# Editing a minibinder against a streptococcal lipoate protein ligase domain

The target is a Streptococcus protein containing a lipoate protein ligase C-terminal domain. The site centres on its loop from Asp33 to Asn39, which includes Phe34 and Phe35. Nearby strands supply His4, Asp15, His17, Arg29, Tyr31 and Gly32, and a helix adds Ile40, Asp41 and Glu44.

Target sequence: IRYHRDGRFAGGTVDIHLEVEKGRIAKCRIYGDFFAKGNIDEVENKLIGTRLLEEDLQAVLADLDMAHYFGKISAEELVGLILSEG

Starting binder, 92 residues: SIIEALLIELLKQMVKNRMLQGNEEVKEILFSIIESGDFKNLSEKEKKALKAVLEAIEKAEKDPNSEDYKYLKERYGGDLSAIKKFVKELLQ

Every structure and binding outcome here is computed, not measured. Each candidate edits the binder and is compared with the current lead, initially the starting design.

## Around the target's phenylalanine loop

The first candidate is I34W, in the binder's second helix, where Ile34 rests against target Phe35. I34W appears to impair predicted binding. No reliable pose emerges, perhaps because tryptophan is too bulky for the space beside that ring.

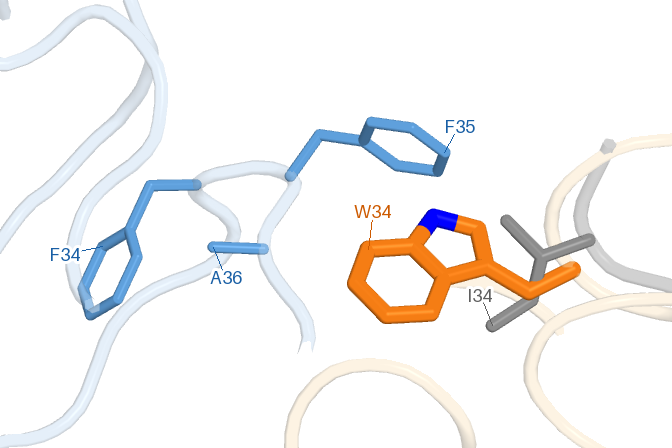
I34W near target Phe34, Phe35 and Ala36, with the old side chain gray, the new one orange and the target blue. The close-ups each come from a single predicted structure, whose polar contacts are dashed; a bond that most other predictions lack is treated as absent in the text.

Next is K16W+R18I+Q21I+E24R. Lys16, in the first helix, hydrogen-bonds to the target backbone at Gly32, Phe34 and Ile40. In the following loop, Arg18 forms a salt bridge with target Glu44 and Gln21 hydrogen-bonds to target Asp41, while Glu24 grazes target Asn39. Predicted affinity turns out lower, with no dependable placement. Replacing several polar contacts with hydrophobic groups is a plausible cause.

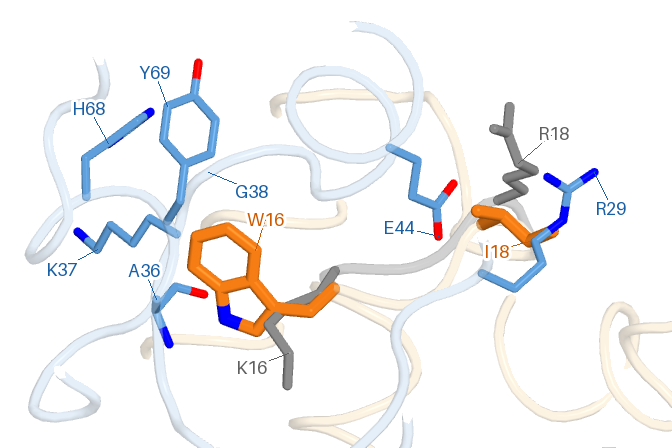
K16W and R18I overlaid on the earlier pose, near target Arg29, Lys37 and Glu44.

Q13W+K16I+R18K+E28H revisits Lys16 and Arg18, and also changes Gln13, which lies against target Gly32, and Glu28, which brushes target Lys37. The predicted change in binding is a decrease, and the pose is uncertain. Isoleucine has no side-chain hydrogen-bond donor for position 16, but any of the edits could contribute.

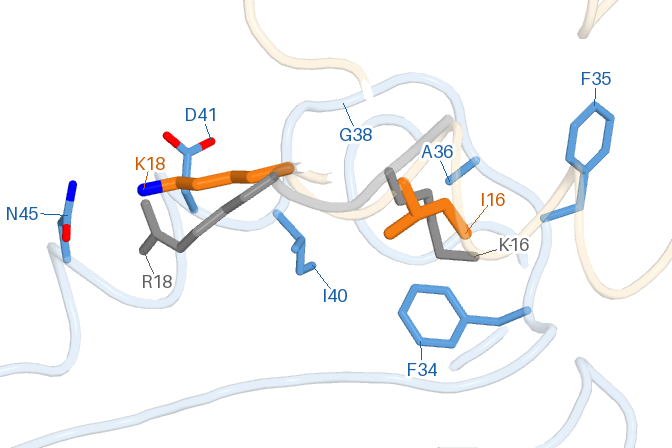
K16I and R18K overlaid on the earlier pose, near target Phe34, Ile40 and Asp41.

K16N changes only the lysine that bonds to the target backbone and packs on target Phe34. Its affinity is estimated to be close to the current lead's, and it is not kept. Asn16 retains the Gly32 and Phe34 contacts, though not the Ile40 bond. Binder Glu28 gains a salt bridge to target Lys37, while binder Lys12 leaves target Phe35. A neutral amide seems able to stand in for the charge.

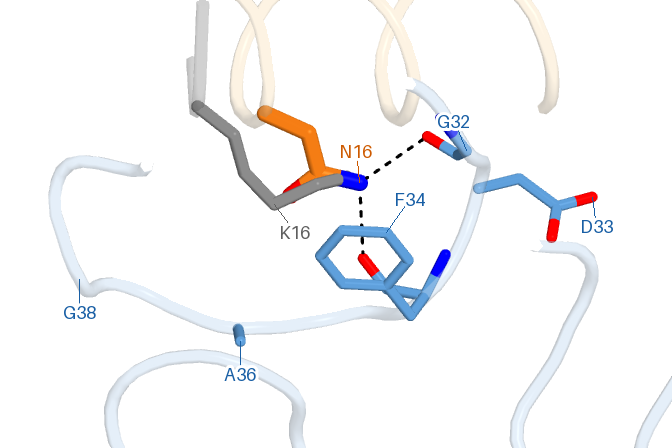
K16N beside target Gly32, Asp33 and Phe34.

## The edge at Asn39

K27L replaces a second-helix lysine that hydrogen-bonds to target Asn39. It appears to weaken binding in the model, which cannot place the binder with confidence. Leucine cannot make that bond, so this edge probably prefers a polar partner.

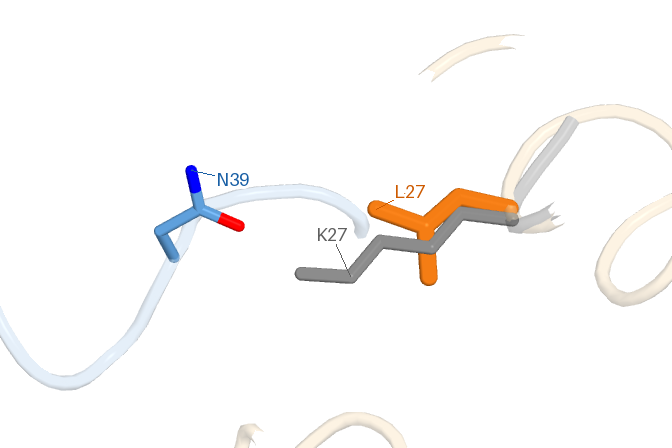
K27L overlaid on the earlier pose, beside target Asn39.

V15A+R18H+K27P+Y71N alters Val15 and Lys27, both near target Asn39, along with salt-bridging Arg18. Tyr71, in the fourth helix, hydrogen-bonds to target Asp15 and leans on target Tyr31. Predicted affinity comes out lower, without a settled pose. Proline may disrupt the second helix, and the other side chains all shrink, so the cause is unclear.

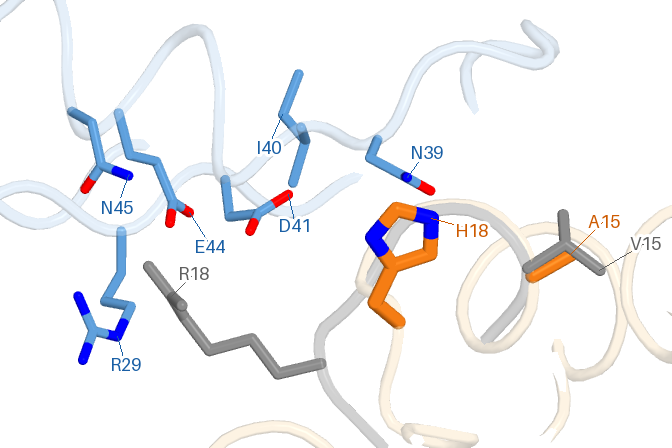
R18H and V15A overlaid on the earlier pose, near target Asn39, Asp41 and Glu44.

## From Tyr31 to Phe35

M19W changes a binder loop methionine that has no steady contact with the target. The predicted change in binding is an increase, making this the current lead. Trp19 only grazes target Tyr31, but elsewhere binder Lys16 reaches target Ala36, Glu67 hydrogen-bonds to target His17, and Asp68 forms a salt bridge with target Arg29. The large ring may help indirectly, by settling the binder against the strands.

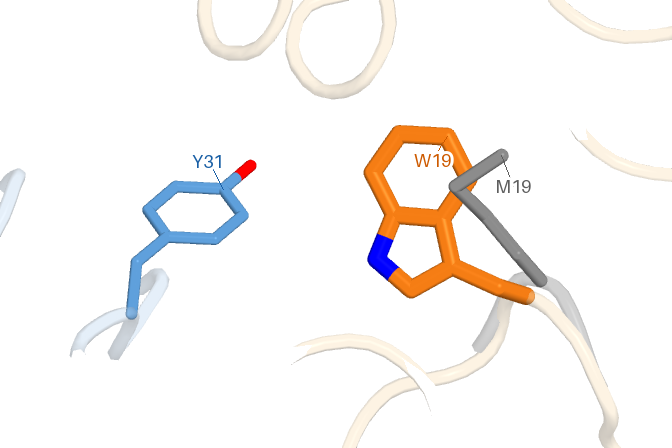
M19W beside target Tyr31.

V15I enlarges a first-helix valine that just reaches target Asn39. The variant's estimated affinity is about that of the current lead, which stays. Ile15 packs against target Phe35, while binder Glu67 loses its bond to target His17. The gain and loss may cancel.

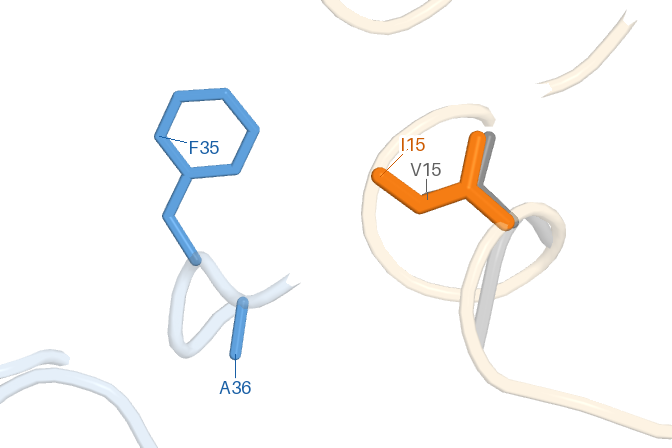
V15I near target Phe35 and Ala36.

E9D+E35P changes Glu9, close to the like-charged target Asp33, and Glu35, which lies on target Phe35. The pair appears to impair predicted binding severely. Asp9 still faces the same charge, Pro35 still touches the ring, and the bond from binder Glu67 to target His17 is lost. Those contacts hardly explain so large a drop, but proline may strain the second helix.

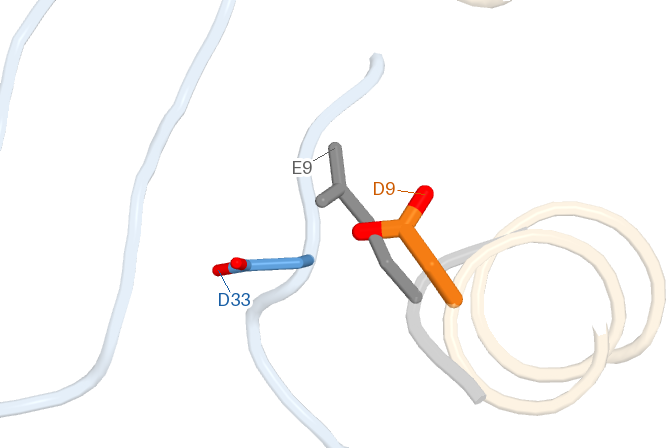
E9D beside target Asp33.

## The acidic helix and its neighbours

R18M replaces an arginine that, in the current lead, forms salt bridges with target Asp41 and Glu44 despite sitting near target Arg29. Predicted affinity turns out far lower, and no trustworthy pose remains. Methionine is long but uncharged, which suggests that pairing with the acids matters much more than relieving the repulsion.

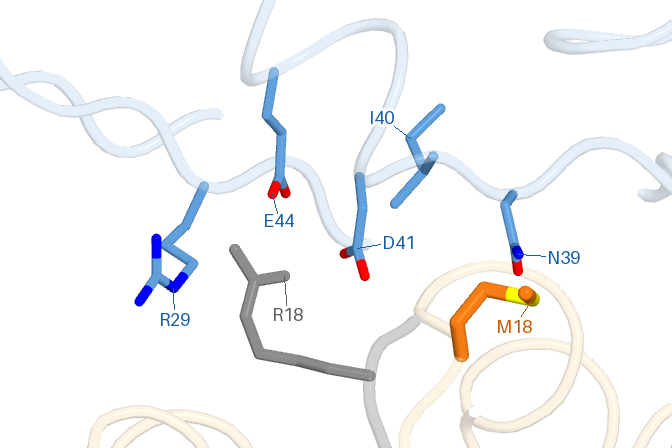
R18M overlaid on the earlier pose, near target Arg29, Asp41 and Glu44.

E24F+E35W puts aromatic rings on the second helix, where Glu24 skims target Asn39 and Glu35 meets target Phe35. The predicted change is a large decrease in binding, with the pose unresolved. Added bulk or lost charge could be responsible, at either position.

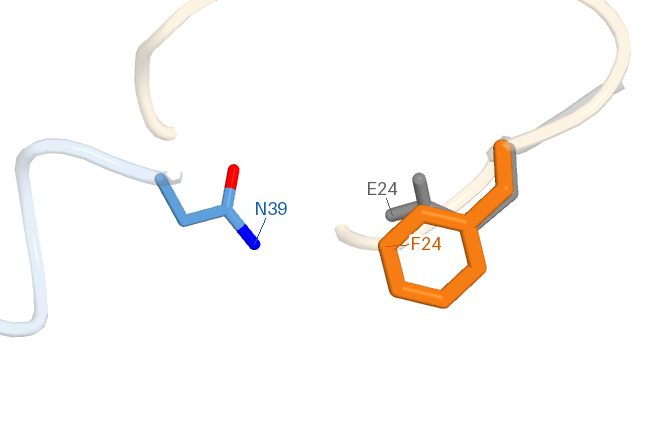
E24F overlaid on the earlier pose, beside target Asn39.

E9Q+R18H neutralizes the glutamate near target Asp33 and replaces the arginine bridging target Asp41 and Glu44. The variant's affinity is estimated to be far below the current lead's, again without a reliable pose. Histidine is shorter and mostly uncharged, so the result with R18M makes position 18 the likelier cause.

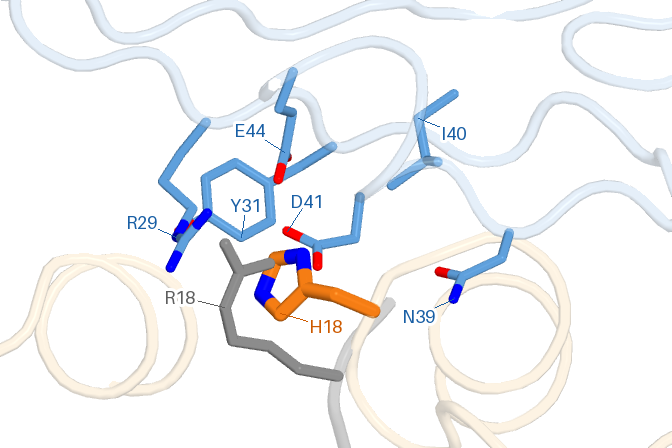
R18H near target Arg29, Asp41 and Glu44.

## The strands and the loop backbone

A5E+K16N+A60I+E74R changes two alanines with no steady target contact, the backbone-bonding Lys16, and Glu74, a fourth-helix residue at the fringe of target His4. The combination appears to improve predicted binding greatly and becomes the current lead.

Arg74 hydrogen-bonds to target His4 and forms a salt bridge with target Asp15. Asn16 keeps the backbone bonds, while Glu5 and Ile60 remain out of contact. Binder Glu67 and Asp68 lose contacts with target Arg29, and Glu67 also loses target His17. Since K16N alone changed little earlier, the charge reversal near Asp15 is an attractive explanation, though it is never tested alone.

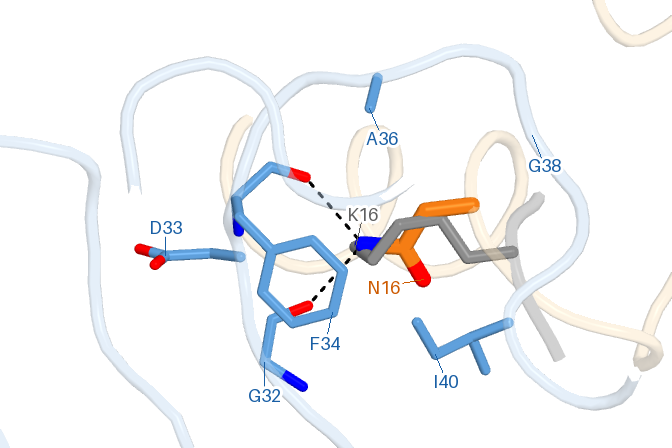
K16N beside target Gly32, Phe34 and Ile40.

I34V+E67R trims the isoleucine on target Phe35 and replaces a fourth-helix glutamate with a backbone hydrogen bond to target Tyr31. Predicted affinity turns out higher, and both edits join the current lead. Val34 still meets Phe35, while Arg67 lies across target His17, Arg29 and Tyr31. That broader packing may outweigh the nearby like charge, although the valine could also contribute.

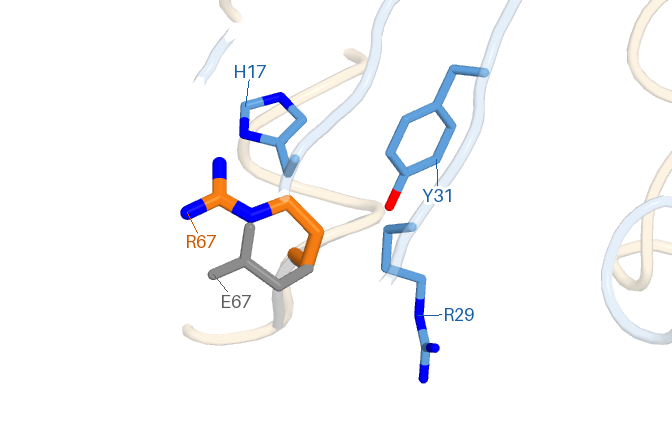
E67R against target His17, Arg29 and Tyr31.

N16L+F31V+R67T+Y71W touches much of the interface. Asn16 bonds to the target backbone, Phe31 packs on target Phe35 and Lys37, and Arg67 and Tyr71 cover the strands around target Tyr31. The predicted change in binding is a steep decrease, with no credible pose. Lost hydrogen bonding and altered packing could both be involved.

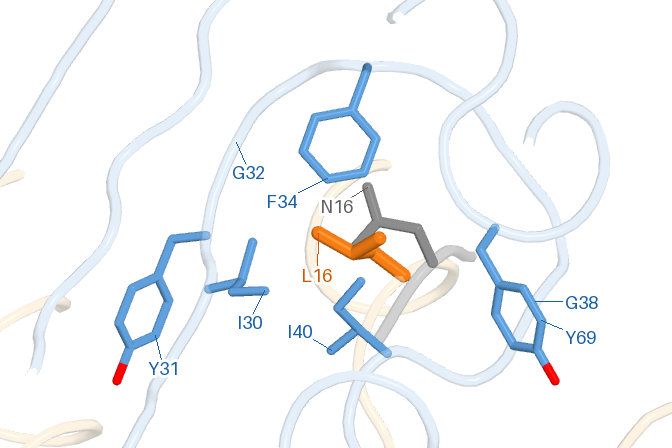
N16L near target Gly32, Phe34 and Ile40.

K12Y+Q13L+N16I+Q21G replaces Lys12, which rests on target Asp33 and Phe35, Gln13 on target Gly32, the backbone-bonding Asn16, and Gln21, now only brushing target Asp41. Affinity is estimated to be far lower than the current lead's, and the placement is uncertain. Again, a hydrophobic residue at 16 may leave target backbone groups without a partner, though the other edits cloud that reading.

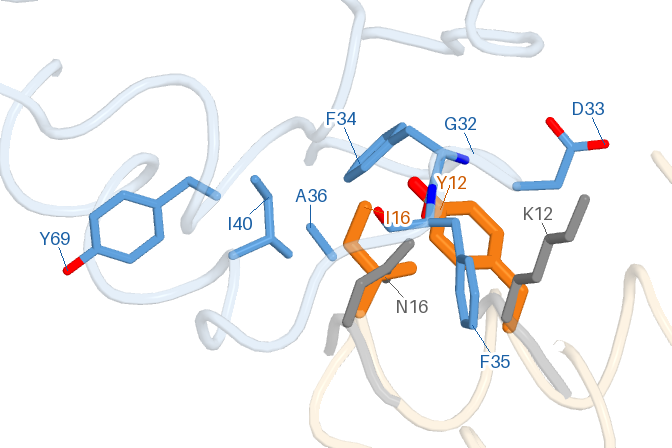
N16I and K12Y overlaid on the earlier pose, near target Gly32, Asp33 and Phe35.

Q13I+E35K changes the glutamine against target Gly32 and the glutamate against target Phe35. It appears to have little effect on predicted binding and is not kept. Ile13 now packs on target Asp33 while binder Glu9 stops doing so, and Lys35 keeps the Phe35 contact. Binder Glu24 gains a hydrogen bond to target Asn39 and Arg75 a salt bridge to target Asp33, without evident benefit. Position 35 seems not to need a negative charge.

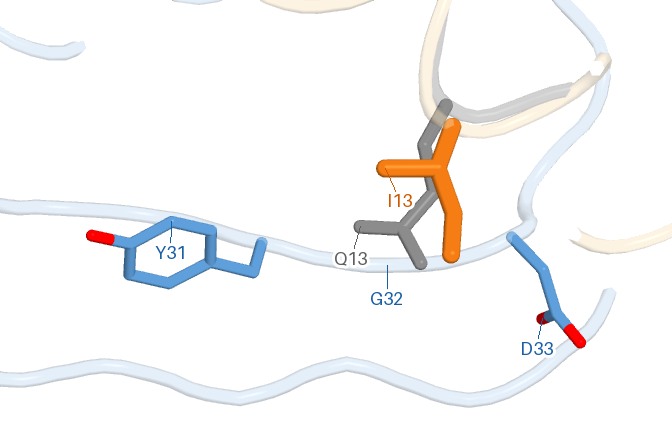
Q13I near target Tyr31, Gly32 and Asp33.

## What the target wants from a binder

The best design carries A5E+K16N+M19W+I34V+A60I+E67R+E74R. It is predicted to bind far better than the start, with a confidently modelled interface.

Final binder: SIIEELLIELLKQMVNNRWLQGNEEVKEILFSIVESGDFKNLSEKEKKALKAVLEAIEKIEKDPNSRDYKYLKRRYGGDLSAIKKFVKELLQ

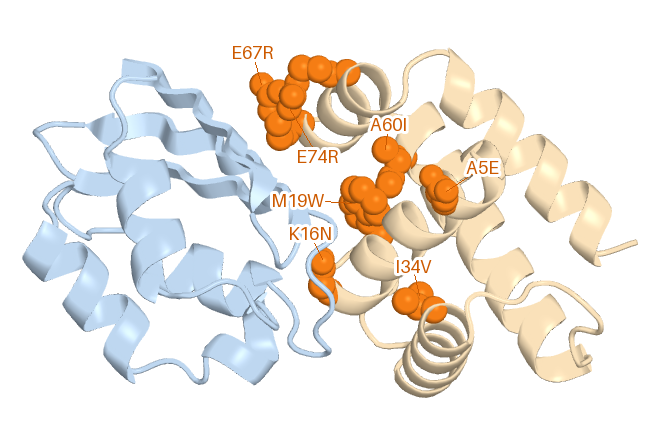
The final complex, with the target pale blue, the binder pale orange and the changed side chains as orange spheres.

The predictions favor two polar anchors on the binder. One is arginine at 18, facing target Asp41 and Glu44: every candidate replacing it fares worse, including the single change to methionine. The other is a hydrogen-bond donor at 16, asparagine or lysine, for the target backbone at Gly32 and Phe34. Hydrophobic residues there always accompany losses, though never as lone edits.

Around target Phe35, the models favor packing from binder Lys12, Phe31, a modest aliphatic residue at 34, and a flexible polar one at 35. Over the strands, they favor binder Trp19, Arg67, Asp68 and Tyr71 around target Tyr31, with Arg74 pairing with target Asp15. Of these strand-facing residues, only Trp19 has an isolated predicted gain.

The predictions argue against tryptophan at binder position 34, leucine in place of Lys27 and, less directly, prolines or extra aromatic rings in the second helix. They favor keeping the polar anchors while extending coverage across the target's strands.